How can a nanobody grip a surface with no charged side chains and few large hydrophobic ones? This site on an HMA domain-containing protein from the Telluria group is an alanine-rich helix beside a strand and a threonine-bearing loop. It offers mostly small nonpolar patches, neutral polar groups and backbone.

Target: MQTTVLNIVGMSDAEKAQAVAATLQAMAGVSAINITTTRGQAEIKYDGAVVSPQILADQLSRAGYPAQPEGASSGSCCGGCCGG

Starting nanobody: QVQLVESGGGSAQPGGSLRLSCAVSGSISGNFIRGWFRQAPGKQRELVARIYRSGGRTNYADSVKGRFTISRDNGWNTVYLQSNSLKPEDSAVYYCNVMYYDDETQTLNIYWGQGTQVTVSS

In silico complex, binder last:
């Protein structure tokens, strides 16, 4: 099991936290969810073989809760090569 | 303290039906979500159906849409899953659940039943 923290825009009350949790719980591979509305964060324990932090964040964004994994950077195809 | 008790599981033939029930004891405050999940051996637990206290909205997994129906009694003491047109791949342990977030304690409250086995055999 792996753990990620997502920063979630606009998750500041219990109704939104509950909707976020419901969205995450419906996804395969999610085993535990902790939500802090005062920080706008969700800590998620997940099975990396089934789901990833980006998939989790994408699903939340589709539900109207823009989210990004904490510590995520812009992706690039240039990791380990100099060409395009 | 919230406890959930499932019933109605058992064996069915392909194409058959079962009605699962989930009774709650204790009190649940606020806008909670009741639901059914299932887990087959060697697979991840998956959402089957969910019903929202607020507005009575429902949500179903694509694999059961049109075959399963979630419902509840007027007092939200019991929620039901009417499982029709059962297939062998529907065989799993079915768990009911309730979820709500308590903003005062910053706590997501999730309670699960003990599970009820559903077996569909040819």
């Amino acid at each position: 099991m792996q753990t990620t923290v997502l920063n979630i825009v606009g998750m500041s009350d219990a109704e939104k936290a509950q909707a976020v949790a419901a969205t995450l719980q419906a996804m395969a591979g999610v085993s535990a969810i902790n939500i802090t509305t005062t920080r706008g964060q969700a800590e998620i324990k997940y099975d990396g073989a089934v789901v990833s932090p980006q998939i989790l964040a994408d699903q939340l964004s589709r539900a109207g809760y823009p989210a990004q994994p904490e510590g995520a950077s812009s992706g690039s195809c240039c990791g380990g090569c100099c060409g395009g | 303290q919230v406890q959930l008790v499932e019933s109605g599981g058992g064996s069915a033939q392909p194409g058959g039906s079962l009605r699962l029930s989930c009774a709650v004891s204790g009190s649940i405050s606020g806008n909670f979500i009741r639901g059914w999940f299932r887990q087959a051996p060697g697979k991840q637990r998956e959402l089957v159906a969910r019903i929202y206290r607020s507005g009575g909205r429902t949500n179903y997994a694509d694999s059961v849409k049109g075959r399963f129906t979630i419902s509840r009694d007027n007092g939200w003491n019991t929620v039901y899953l009417q499982s029709n047109s059962l297939k062998p791949e529907d065989s799993a342990v079915y768990y009911c659940n309730v979820m709500y977030y308590d903003d005062e304690t910053q706590t997501l409250n999730i309670y699960w039943g003990q599970g009820t086995q559903v077996t569909v055999s040819s």

All structures here, and every gain or loss in binding, are computed predictions that no measurement has checked. Numbering runs sequentially along each chain, rather than by an antibody scheme. Each variant changes the nanobody and is compared with the template, the best design so far.

## Variant 1

What does Q106E in CDR3 do?

Prediction: The ranking is about the same, so the template stays. Binder Gln106 hydrogen-bonds to the target's Thr37, whereas glutamate bonds to and packs against neighboring Thr38, apparently an even trade.

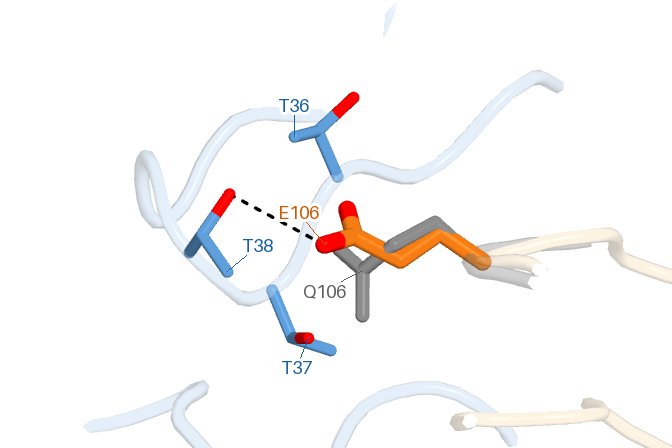
Q106E beside target Thr36, Thr37 and Thr38, with the old side chain gray, the new one orange and target residues blue. These views use one predicted model apiece and draw its polar contacts as dashes; the text counts only contacts that most of the models share.

## Variant 2

How do F32L in CDR1 and Y101L in CDR3 fare together?

Prediction: The pair ranks worse and is dropped. No reliable pose emerges. Binder Phe32 only grazes the target's Gln18, but Tyr101 spans the target's Ala14, Ala17, Gln18, Ile35 and Thr37. Losing that ring is the likelier cause, though it is not isolated.

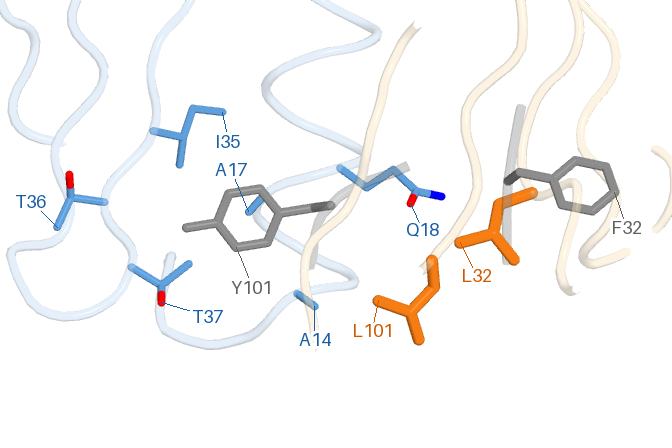
Y101L and F32L, laid onto the template's pose, near target Ala14, Gln18, Ile35 and Thr37.

## Variant 3

What follows from Y100H and D103F in CDR3?

Prediction: The modelled interface holds level, and neither change is kept. Binder position 100 hardly engages the target either way. Phe103 still packs on the target's Ala14 but lacks aspartate's hydrogen bond to Thr37, which seems dispensable or offset by new contacts elsewhere.

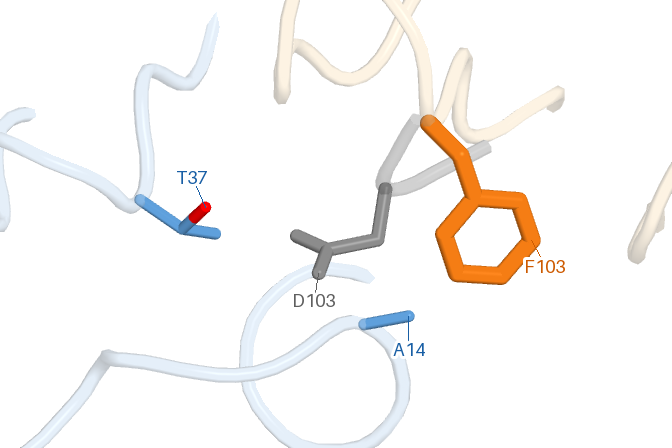
D103F with target Ala14 and Thr37.

## Variant 4

What is the effect of I110M in CDR3?

Prediction: The modelled interface improves, and this becomes the template. Binder Ile110 just brushes the target's Gln25, while methionine packs on both Gln25 and the target's Ile33. Its longer, flexible chain probably reaches between helix and strand. Binder Arg50 and Asn97 also gain hydrogen bonds to that glutamine.

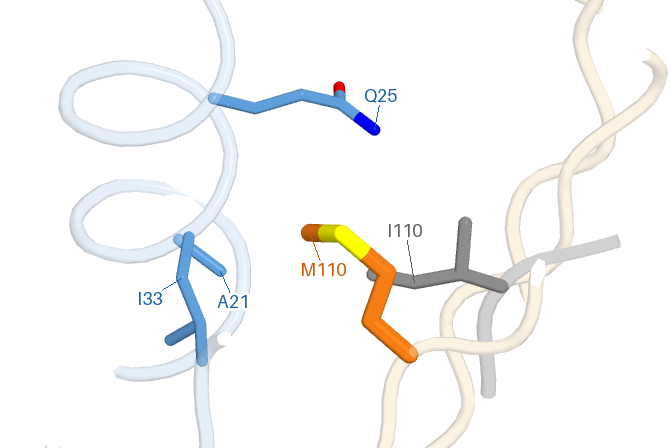
I110M among target Ala21, Gln25 and Ile33.

## Variant 5

How does Y101W in CDR3 compare?

Prediction: It ranks about equally and is not adopted. Both rings pack on the target's Ala14 and Thr37, but tryptophan lacks tyrosine's hydrogen bond to Thr37. Binder Trp112 gains contacts with the target's Val30 and Ser31, perhaps balancing those CDR1 loses with Gln18.

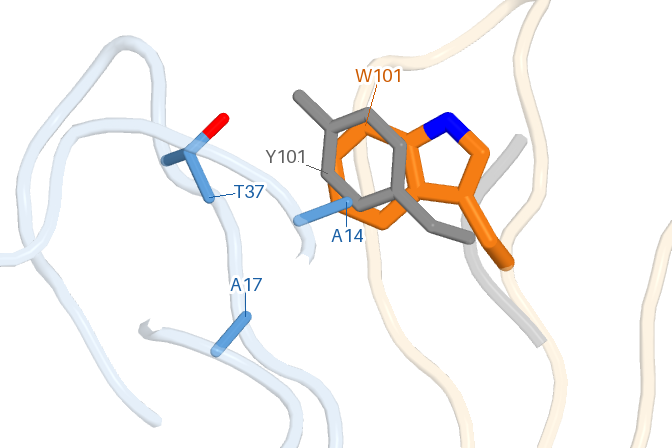
Y101W near target Ala14, Ala17 and Thr37.

## Variant 6

What happens when N31L in CDR1 joins Y101L, T107H and L108F in CDR3?

Prediction: The set is computed to be unfavorable and is discarded. Binder Leu31 adds packing on the target's helix, and His107 stays against the target's Thr36. However, Leu101 loses the target's Thr37, and Phe108 stops packing on Ile35, though their backbone hydrogen bond survives. These losses may outweigh the gain, but no single change can be blamed.

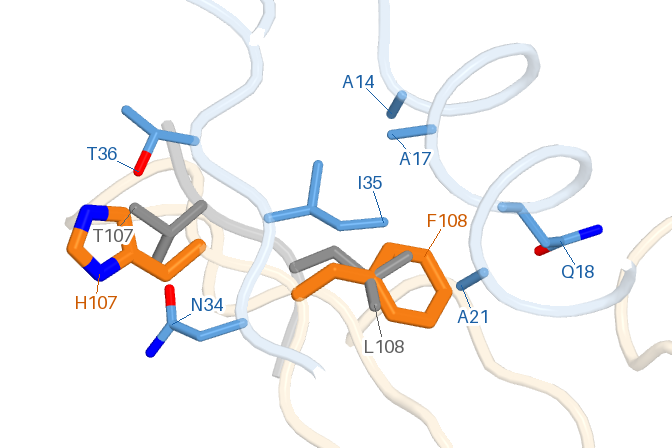
L108F and T107H near target Ala17, Gln18, Ala21, Ile35 and Thr36.

## Variant 7

Where do N31E, I33M, R50M and Y101G, spread across the CDRs, leave the design?

Prediction: It ranks far worse, and the template stands. The variant has no dependable pose. In the template, binder Asn31 and Ile33 meet the target's Gln18, Arg50 meets Ala22 and Gln25, and Tyr101 covers Ala14 and Thr37. Replacing that ring with glycine is one plausible cause among several.

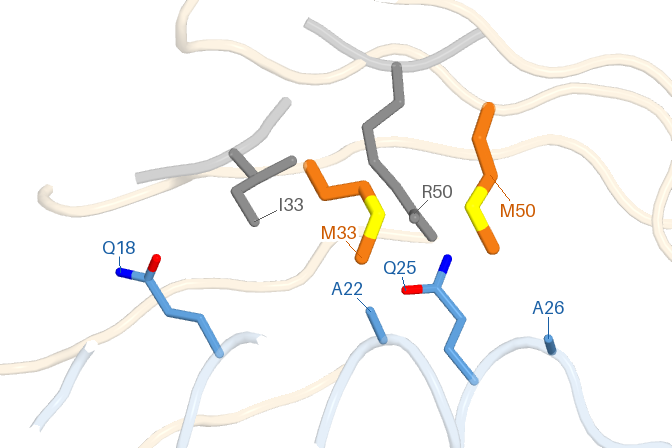
R50M and I33M near target Gln18, Ala22, Gln25 and Ala26.

## Variant 8

What comes of pairing I33L in CDR1 with Q106E?

Prediction: Expected binding is essentially unchanged, so the template remains. Binder Leu33 leaves the target's Gln18 and only skims Ala22 and Gln25. Like glutamine in this template, Glu106 packs on the target's Thr38 and bonds backbone to backbone with Thr37, which may explain the tolerance.

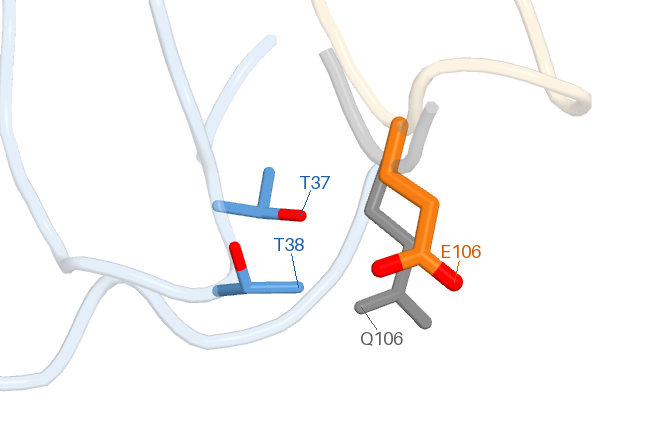
Q106E against target Thr37 and Thr38.

## Variant 9

How do N31G and I33H in CDR1 combine with T107N and M110Y in CDR3?

Prediction: The design is expected to be a far weaker binder and is set aside. Its pose is too uncertain to interpret. The replaced residues contact the target's Gln18, Thr36, Gln25 and Ile33. A rigid tyrosine may fit poorly where methionine lies, but the other changes could matter as much.

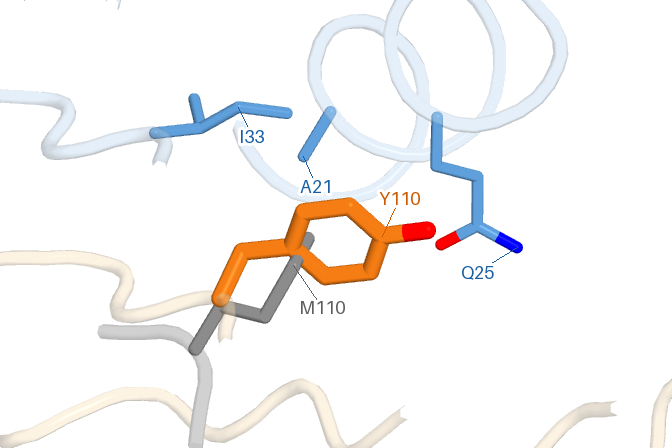
M110Y near target Ala21, Gln25 and Ile33.

## Variant 10

What if I33L, Y101W and Q106E come together with N109R in CDR3?

Prediction: The combination ranks better, and the template takes all four. Binder Leu33 has no lasting contact, Trp101 covers the target's Ala14 and Thr37, and Glu106 keeps glutamine's contacts. Arg109, like asparagine, hydrogen-bonds to the target's Asn34. Framework Arg45 gains bonds to the backbone of target Gln25 and Ala26. Only N109R is previously untried, but the gain could depend on the combination.

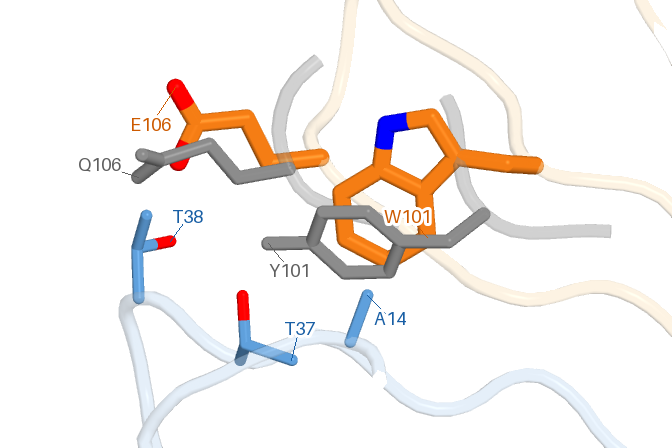
Q106E and Y101W with target Ala14, Thr37 and Thr38.

## Variant 11

What does L108P do in CDR3?

Prediction: The modelled interface deteriorates sharply, so leucine stays. Binder Leu108 packs on the target's Ala17 and Gln18 and forms a backbone hydrogen bond with Ile35. Proline packs on the target's Ala21 and Ile35 instead, the bond disappears and the pose shifts. Its missing backbone NH probably prevents pairing with the strand.

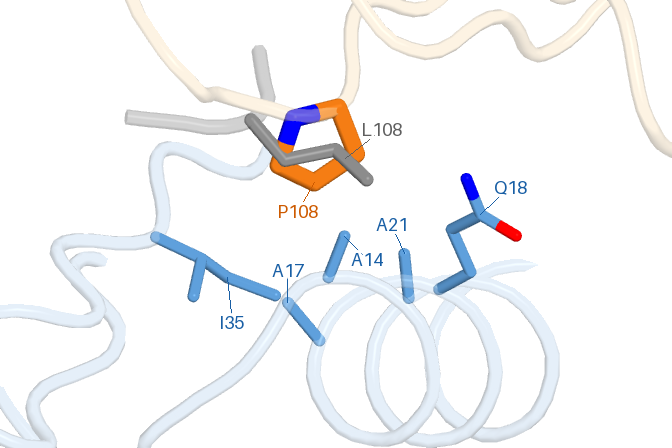
L108P among target Ala17, Gln18, Ala21 and Ile35.

## Variant 12

How does L108V fare?

Prediction: The change is computed to be neutral and is not kept. Valine preserves the packing on the target's Ala17 and Gln18 and the backbone bond to Ile35. A smaller branched hydrophobe appears sufficient, even though binder Arg45 loses its backbone partners.

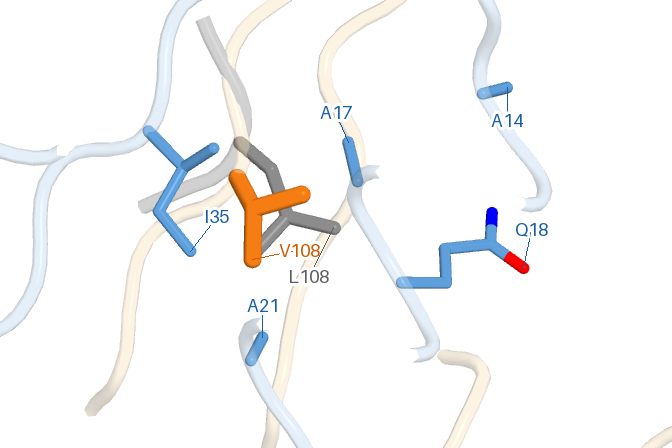
L108V among target Ala17, Gln18, Ala21 and Ile35.

## Variant 13

What results from the reversion W101Y?

Prediction: It ranks far worse, and tryptophan is retained. Tyrosine keeps the target's Ala14 but swaps packing on Thr37 for a hydrogen bond, while binder Thr107 loses the target's Thr36. Since the two rings tie in variant 5, the larger one's advantage seems to depend on the surrounding changes.

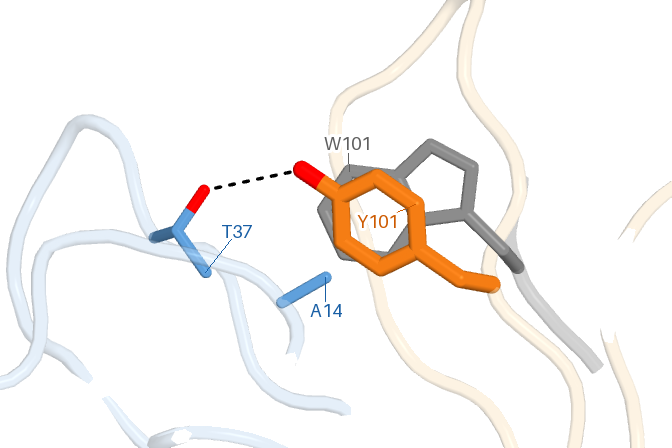
W101Y with target Ala14 and Thr37.

## Variant 14

What does the charge reversal E106K do?

Prediction: A weaker binder is expected, so glutamate stays. Lysine makes the same contacts with the target's Thr37 and Thr38, so these do not explain the result. Binder Arg45 and Tyr111 lose hydrogen bonds elsewhere. With glutamine and glutamate both tolerated, positive charge or extra length may be the problem.

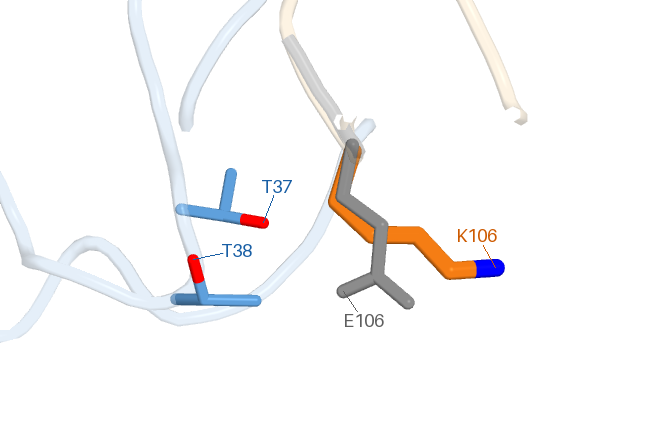
E106K beside target Thr37 and Thr38.

## Variant 15

How do R50K and R53S in CDR2 affect the design?

Prediction: The pair is computed to be favorable and enters the template. Binder Arg50 has only a glancing contact with the target's Gln25, and Lys50, Arg53 and Ser53 make no persistent contact. The contacts do not account for the gain, and neither change is isolated.

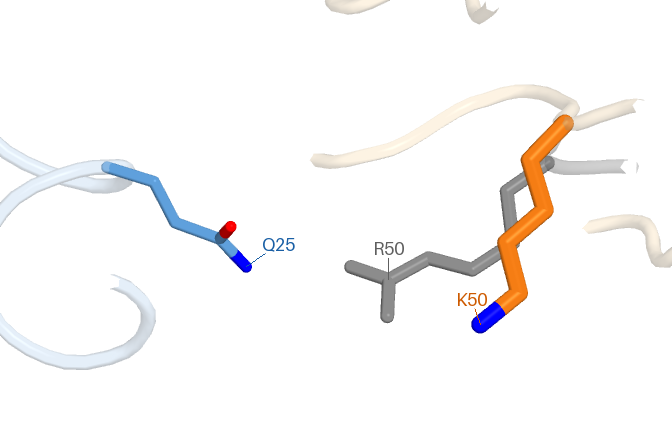
R50K near target Gln25.

## Variant 16

What is the effect of L108S?

Prediction: The modelled interface deteriorates greatly, and the template stands. Serine keeps the backbone bond to the target's Ile35 but loses leucine's packing on Ala17, Gln18 and Ile35. The bond alone appears insufficient without a nonpolar side chain.

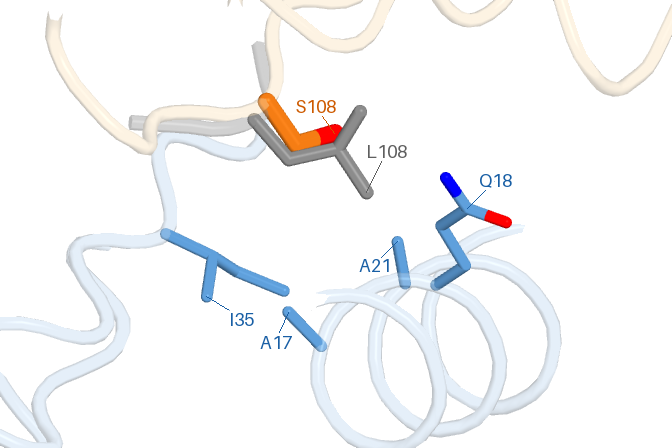
L108S among target Ala17, Gln18, Ala21 and Ile35.

## What the predictions favor

The best design is variant 15, carrying I33L, R50K, R53S, Y101W, Q106E, N109R and I110M. It ranks far better than the start, with moderate confidence in its modelled interface.

Final nanobody: QVQLVESGGGSAQPGGSLRLSCAVSGSISGNFLRGWFRQAPGKQRELVAKIYSSGGRTNYADSVKGRFTISRDNGWNTVYLQSNSLKPEDSAVYYCNVMYWDDETETLRMYWGQGTQVTVSS

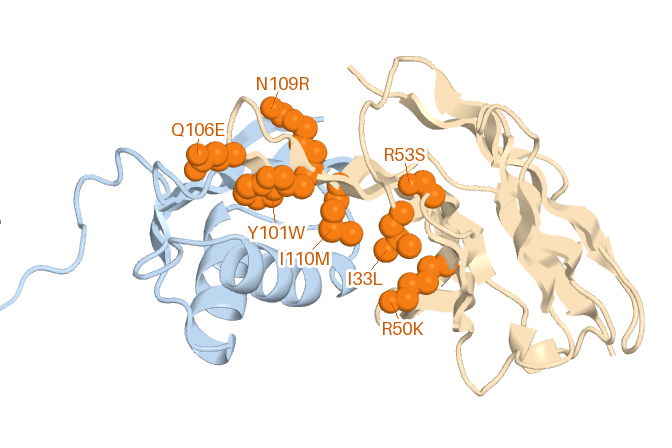
The final complex, with the target pale blue, the binder pale orange and the changed side chains as orange spheres.

The predictions favor a binder that runs along the target's strand. Binder residues 106, 108, 110 and 112 bond backbone to backbone with the target's Thr37, Ile35, Ile33 and Ser31, respectively. Binder Thr107, Arg109 and Tyr111 add hydrogen bonds to the target's Thr36 and Asn34, and framework Arg45 binds backbone around the helix's end.

The favored binder side chains are a large aromatic at 101, tryptophan in the final context; leucine or valine at 108; methionine at 110; and glutamate or glutamine at 106. The predictions argue against proline or serine at 108 and lysine at 106. Nonaromatic residues at 101 and tyrosine at 110 are also suspect, though they appear only alongside other changes.